Shaping a nanobody against a PTS EIIA type-4 domain protein

A phenylalanine stands out at this site, its aromatic ring offered by a helix among aliphatic side chains, acidic residues and a nearby loop. The target is a PTS EIIA type-4 domain-containing protein from Lachnospiraceae, and the binder is a nanobody. All structures and outcomes here are computed predictions about the interface, not measurements.

Target sequence: MTGIIVTGHGTFPEGILSAVSLVAGKPDNTEAVNFEMGQSSEDLKDSMAKAMESLEGDEILILADLVGGTPFNTAAALRKARTDKRIKVIAGVNMAAMVEAVFSRPMYGLDELAVALLAAGREGLRDLDALDSEEEAPEFEDGL

Starting nanobody: EVQLVESGGGLVQAGGSLRLSCVASGIGAGLIFMAWYRQPPGNERDWVATIYRDGTAYADSVKGRFTVSRDNAKNTLYLQMNSLEPEDTATYYCWDVRRDIWGQGTLVTVSS

Modelled complex:
Amino acid sequence: MTGIIVTGHGTFPEGILSAVSLVAGKPDNTEAVNFEMGQSSEDLKDSMAKAMESLEGDEILILADLVGGTPFNTAAALRKARTDKRIKVIAGVNMAAMVEAVFSRPMYGLDELAVALLAAGREGLRDLDALDSEEEAPEFEDGL
Amino acid sequence: EVQLVESGGGLVQAGGSLRLSCVASGIGAGLIFMAWYRQPPGNERDWVATIYRDGTAYADSVKGRFTVSRDNAKNTLYLQMNSLEPEDTATYYCWDVRRDIWGQGTLVTVSS
Repeated sequence: MTGIIVTGHGTFPEGILSAVSLVAGKPDNTEAVNFEMGQSSEDLKDSMAKAMESLEGDEILILADLVGGTPFNTAAALRKARTDKRIKVIAGVNMAAMVEAVFSRPMYGLDELAVALLAAGREGLRDLDALDSEEEAPEFEDGL
Repeated sequence: EVQLVESGGGLVQAGGSLRLSCVASGIGAGLIFMAWYRQPPGNERDWVATIYRDGTAYADSVKGRFTVSRDNAKNTLYLQMNSLEPEDTATYYCWDVRRDIWGQGTLVTVSS
């Protein structure tokens, strides 16, 4: 089963994992790695490496908050350094992407999982105005 | 709007089985993301099981004994509870996670 690391600024990783735990229980083989004030990028690298070692299996999905941020760049560097693992790094994660990753990983390999969670994340980011348009489409409710 | 009504609770002896149902009305999108919670007497609600699309997840205390499933044709969520223990005594609630709608609960009492 693909291991998951969620990483990002402050307590974003613990926060999003807390939300996942409420709706789906604490996921197995999943680690949160915070990047908090006062930590160096080297501290983050060490924390991420430790999280990686605690995960089972050779396939790892690293989910970061912001593309180009320190957590994302650290993940990219670890991917390059750790040739003993298959690592996918994806940024911009939200709750919809997290839920998809957790529930789909038993059925998908790493590449398929990445495609699925990217689709779920994009679909999960919605504008209320777009939803209002969809609700104003004819909807016939029984019991008129 | 969607309403959820649980049923199937009751009194059962330890080692017994029950099947809970949660019927959704006010039909919209299907029951894609649904959960079961339980509230033991005098305690807070505890997560039991979740179904998301074809995937399921279970609390450690119920793994191997409980099975969550769904019948989209009937708009019904199920919780099959086997090998019941007195600590399973609780009011069981279904939760539509996406819509944030809870049912009113069904009481399960497991006697020793």

Numbering runs sequentially along each chain, with no antibody scheme. Every trial mutates the working design, the best so far, and is compared with it. The starting nanobody has no reliably predicted placement on the target.

Problem: Does T50V, in CDR2, damage the interface?

Solution: Yes, predicted binding suffers. Valine replaces threonine's hydroxyl with a methyl group, but neither version docks convincingly, so contacts cannot explain the loss. The mutation is dropped.

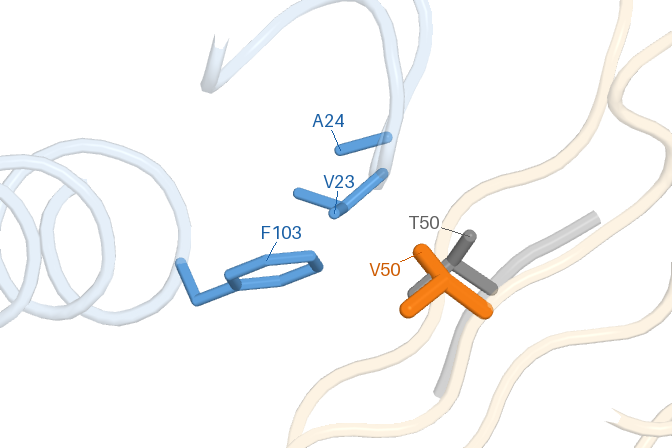
T50V near target Val23, Ala24 and Phe103, with the old side chain gray, the new one orange and target residues blue. Only one of the repeated predictions is pictured each time, with dashes for its possible hydrogen bonds; a bond that most other predictions lack is treated as absent in the text.

Problem: Does binding rise after F33V in CDR1 and Y52L in CDR2?

Solution: No, it is predicted to fall. Two aromatic rings give way to smaller aliphatic groups. The placement stays uncertain and neither mutation can be blamed alone; both are discarded.

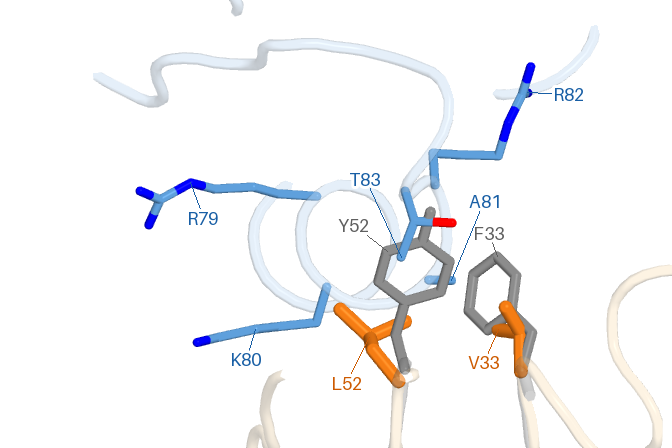
F33V and Y52L near target residues Arg79 to Thr83, with the old binder laid onto the new pose.

Problem: Is the effect of Y52S and G55K, both in CDR2, positive, negative or null?

Solution: Negative, by prediction. The pair removes a ring and adds a positive charge, leaving no trustworthy pose to interpret. The starting sequence remains the working design.

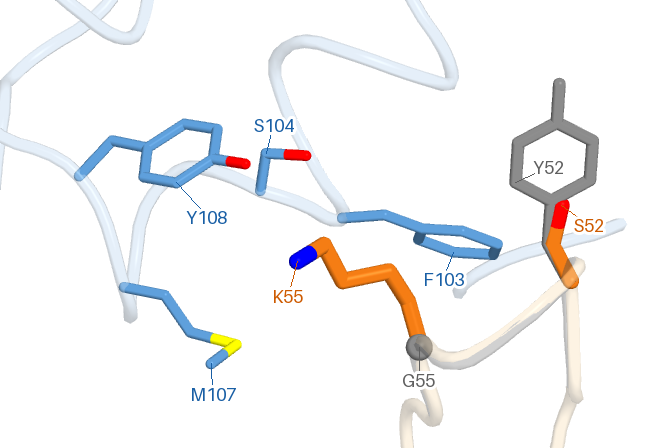
Y52S and G55K near target Phe103, Ser104, Met107 and Tyr108, with the old binder laid onto the new pose.

Problem: Should I expect G55M alone to leave binding intact or change it?

Solution: Expect a change for the better. A credible pose emerges, with the binder's Met55 lying against target Phe103, Ser104 and Met107. Glycine has no side chain to offer, whereas flexible, nonpolar methionine plausibly molds to this helical surface. G55M is kept.

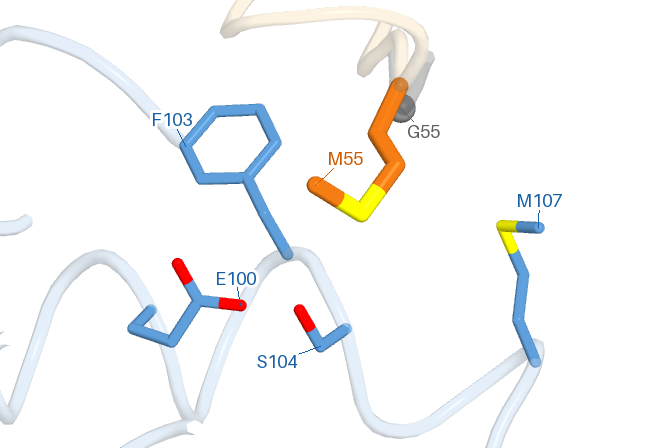
G55M beside target Glu100, Phe103, Ser104 and Met107.

Problem: Do I32K in CDR1 and R98N in CDR3 harm the interface?

Solution: No, they likely benefit binding. The binder's Ile32 has no lasting contact, while Lys32 rests against target Glu139, whose charge may suit it. Position 98 makes no stable contact either way. The credit cannot be divided, and both are carried forward.

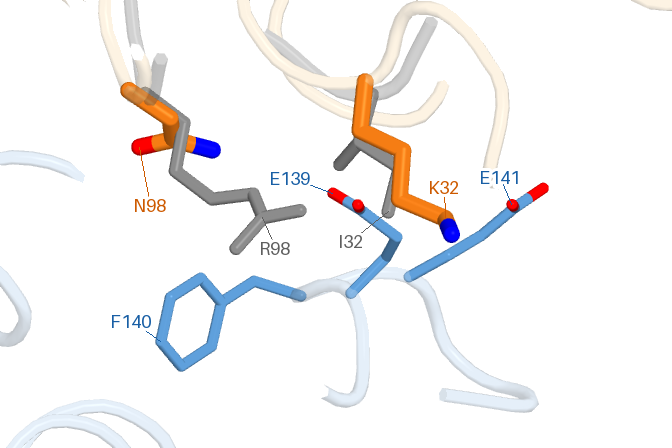
I32K and R98N, with target Glu139, Phe140 and Glu141.

Problem: Does binding increase with F33Q and M55Y?

Solution: No, predicted binding falls sharply. In the working design, Phe33 covers target Val23 and Val99, and Met55 meets target Phe103 and Ser104. After the mutations, no dependable pose remains. Polar glutamine may suit the valines poorly, or tyrosine may be too rigid. Neither is kept.

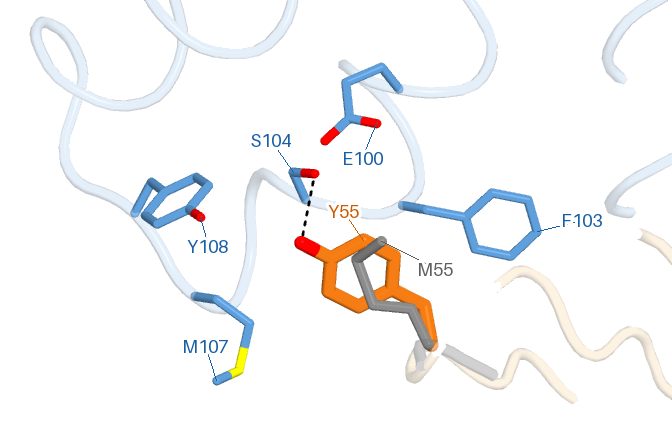
M55Y beside target Glu100, Phe103, Ser104, Met107 and Tyr108.

Problem: Is A57R, in CDR2, positive, negative or null for affinity?

Solution: The computed effect is positive. The binder's Ala57 touches only target Phe103. Arg57 lies along target Val102 and Phe103 and hydrogen-bonds to the backbone of Ala24, Gly25 and Lys26. This reach apparently outweighs a like charge nearby, target Arg105, and two losses: binder Trp47's contact with Val23 and binder Tyr52's hydrogen bond to Glu100. A57R joins the working design.

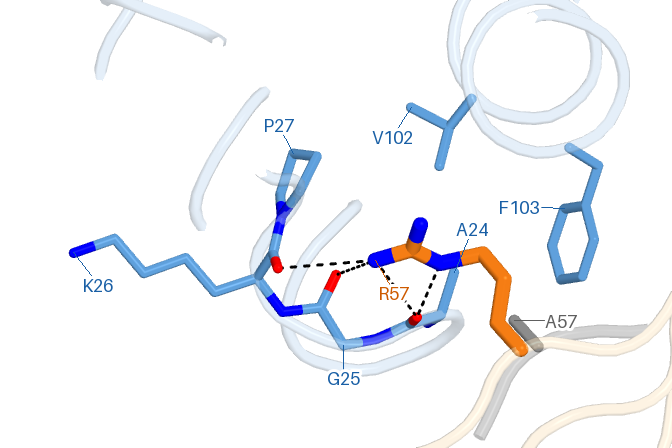
A57R with target Ala24 to Pro27, Val102 and Phe103.

Problem: Should I expect T50W to preserve binding or alter it?

Solution: Expect it to become much worse. The binder's Thr50 hydrogen-bonds to the backbone of target Val23 and nestles against Ala24 and Phe103. With tryptophan the model loses any clear placement, probably because the large ring cannot fit there. Thr50 stays.

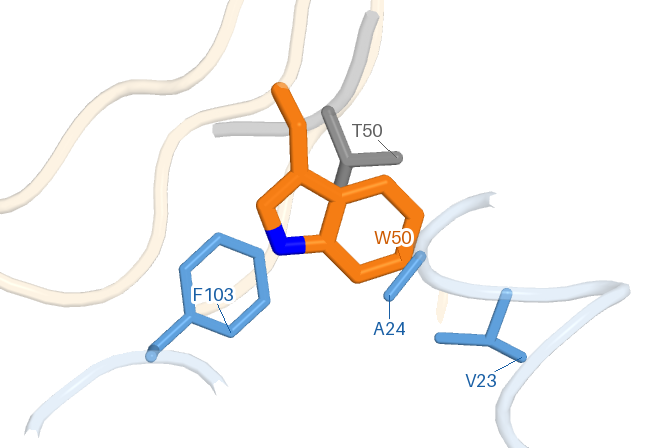
T50W beside target Val23, Ala24 and Phe103.

Problem: Do T50S and V97I, the latter in CDR3, damage the interface?

Solution: No, binding likely improves. The binder's Ser50 retains the hydrogen bond to target Val23 and the contact with Phe103, though it no longer touches Ala24. Ile97 meets Val23 as valine does, and the binder's Phe33 now reaches Phe103. The fit may be snugger, but neither mutation is isolated. Both are adopted.

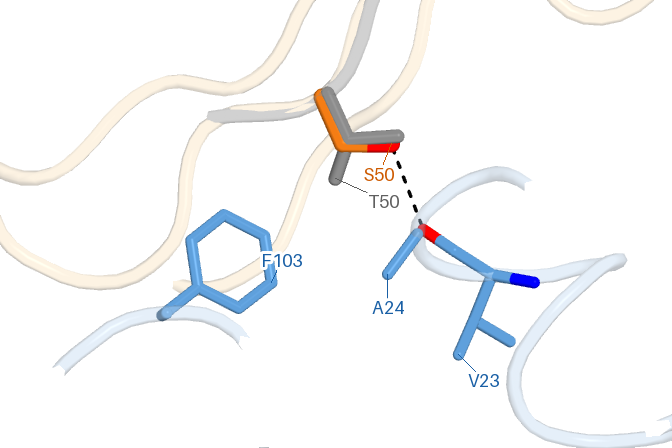
T50S beside target Val23, Ala24 and Phe103.

Problem: Does binding rise after F33I and I97L?

Solution: No, it drops steeply in the prediction. The binder's Ile33 keeps target Val23 and Val99 but loses Phe103, while Leu97 still touches Val23. The pose shifts, and binder Tyr52 gains contact with target Glu100. Losing the ring-to-ring contact may matter, though leucine's different shape could contribute. Both are set aside.

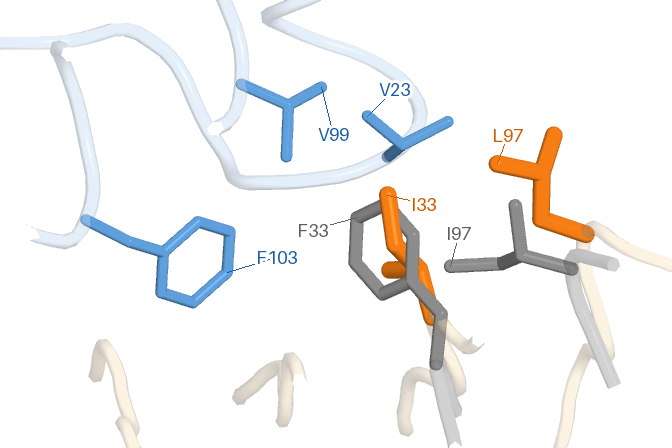
F33I and I97L with target Val23, Val99 and Phe103.

Problem: Is the effect of G30E in CDR1 and I51L in CDR2 positive, negative or null?

Solution: Essentially null, as modelled. Binder position 30 has no consistent contact, and either residue at 51 only grazes target Phe103. The working design is unchanged.

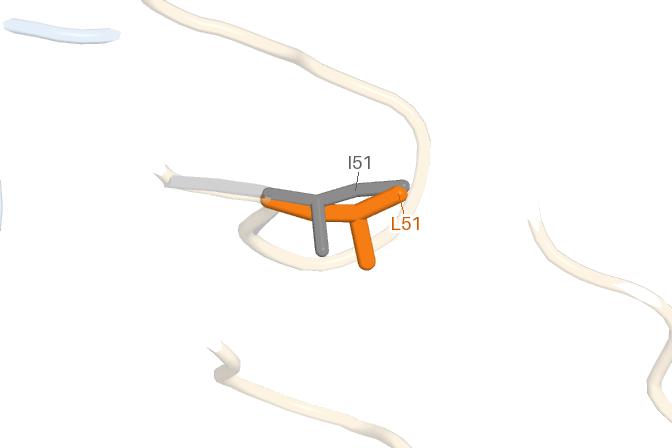
I51L, with no target residue close enough to draw.

Problem: Should I expect A29S with G30E to leave binding intact or change it?

Solution: Expect it to stay about the same. Neither CDR1 position engages the target steadily before or after, so the added polar groups probably face solvent. Neither is retained.

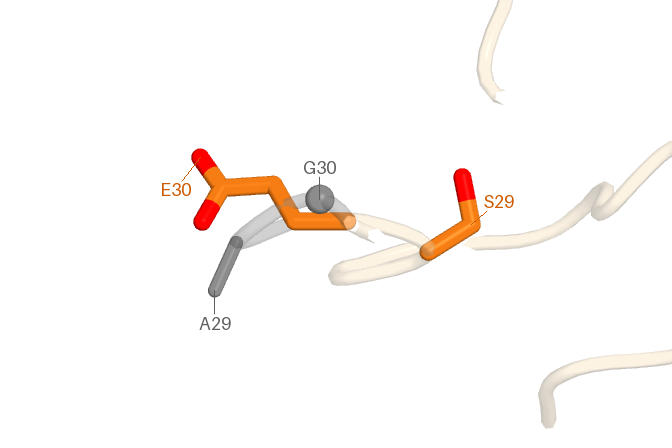
A29S and G30E, with the old binder laid onto the new pose and no target residue close enough to draw.

Problem: Does R99E, in CDR3, hurt the interface?

Solution: No, binding likely holds. The charge reverses, but neither side chain has a regular partner on the target. The binder keeps Arg99.

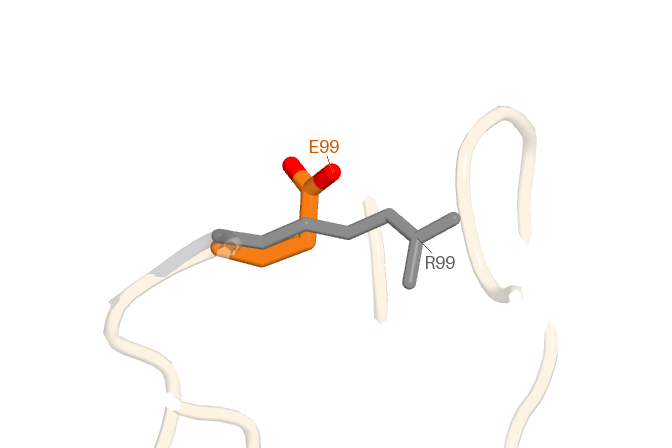
R99E, with no target residue near enough to show.

Problem: Does binding go up with F33L and M55T?

Solution: No, a large fall is predicted. The binder's Leu33 keeps target Val99 and Phe103 but loses Val23, and Thr55 keeps Phe103 but loses Ser104 and Met107. Binder Tyr52 gains contact with target Glu100, and binder Asp60 escapes the like charge of target Asp28, yet these apparently cannot offset the reduced coverage. The pair is dropped.

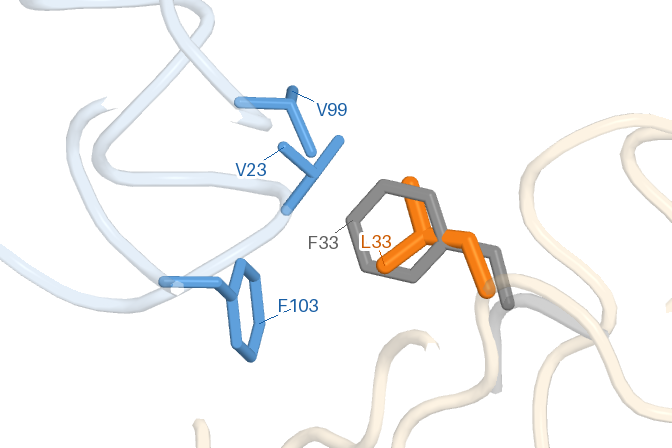
F33L beside target Val23, Val99 and Phe103.

Problem: Are S50A and I97M positive, negative or null for affinity?

Solution: Strongly negative, in the model. The binder's Ala50 still touches target Phe103 but lacks the hydroxyl that bonds to Val23's backbone. Met97 keeps its contact with Val23. The missing hydrogen bond is the likelier cause, although methionine may share the blame. Neither is kept.

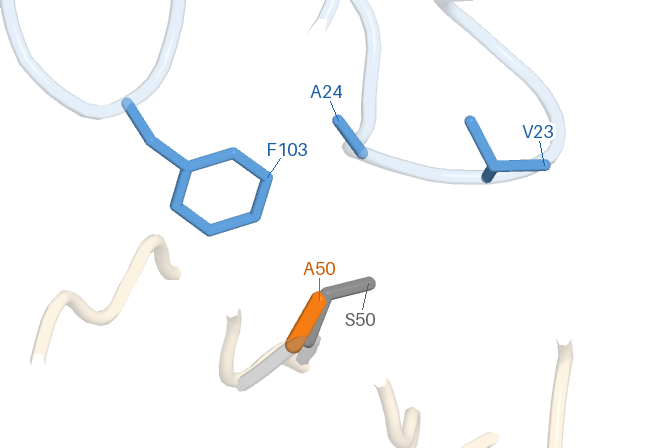
S50A beside target Val23, Ala24 and Phe103.

The best design overall carries I32K, T50S, G55M, A57R, V97I and R98N. It is predicted to bind far better than the start, with a confidently modelled interface.

Final nanobody: EVQLVESGGGLVQAGGSLRLSCVASGIGAGLKFMAWYRQPPGNERDWVASIYRDMTRYADSVKGRFTVSRDNAKNTLYLQMNSLEPEDTATYYCWDINRDIWGQGTLVTVSS

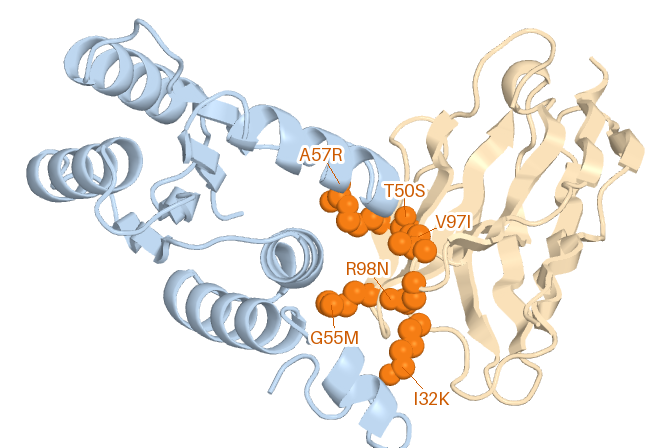
The final complex, with the target pale blue, the binder pale orange and side chains that differ from the start as orange spheres.

The predictions favor a binder that surrounds target Phe103 and Val23 with nonpolar surface. Binder Phe33 spans both, along with Val99; every trial replacing it fares worse, though always with a second mutation. Long, flexible Met55 covers target Phe103, Ser104 and Met107. Binder Tyr52 lies against Val99 and Phe103, while Trp95 and Ile97 cover Val23.

The predictions also favor hydrogen bonds to the target's backbone: a small hydroxyl side chain at binder position 50 for Val23, a long arginine at 57 for Ala24 and Lys26, and framework Tyr37 for Leu22. Binder Arg53 adds a salt bridge to target Glu100. The changes tried at binder positions 29, 30, 51 and 99 make little computed difference. On these predictions, avoid bulk or loss of the hydroxyl at 50, and be wary of shortening Met55 or giving up the rings at 33 and 52.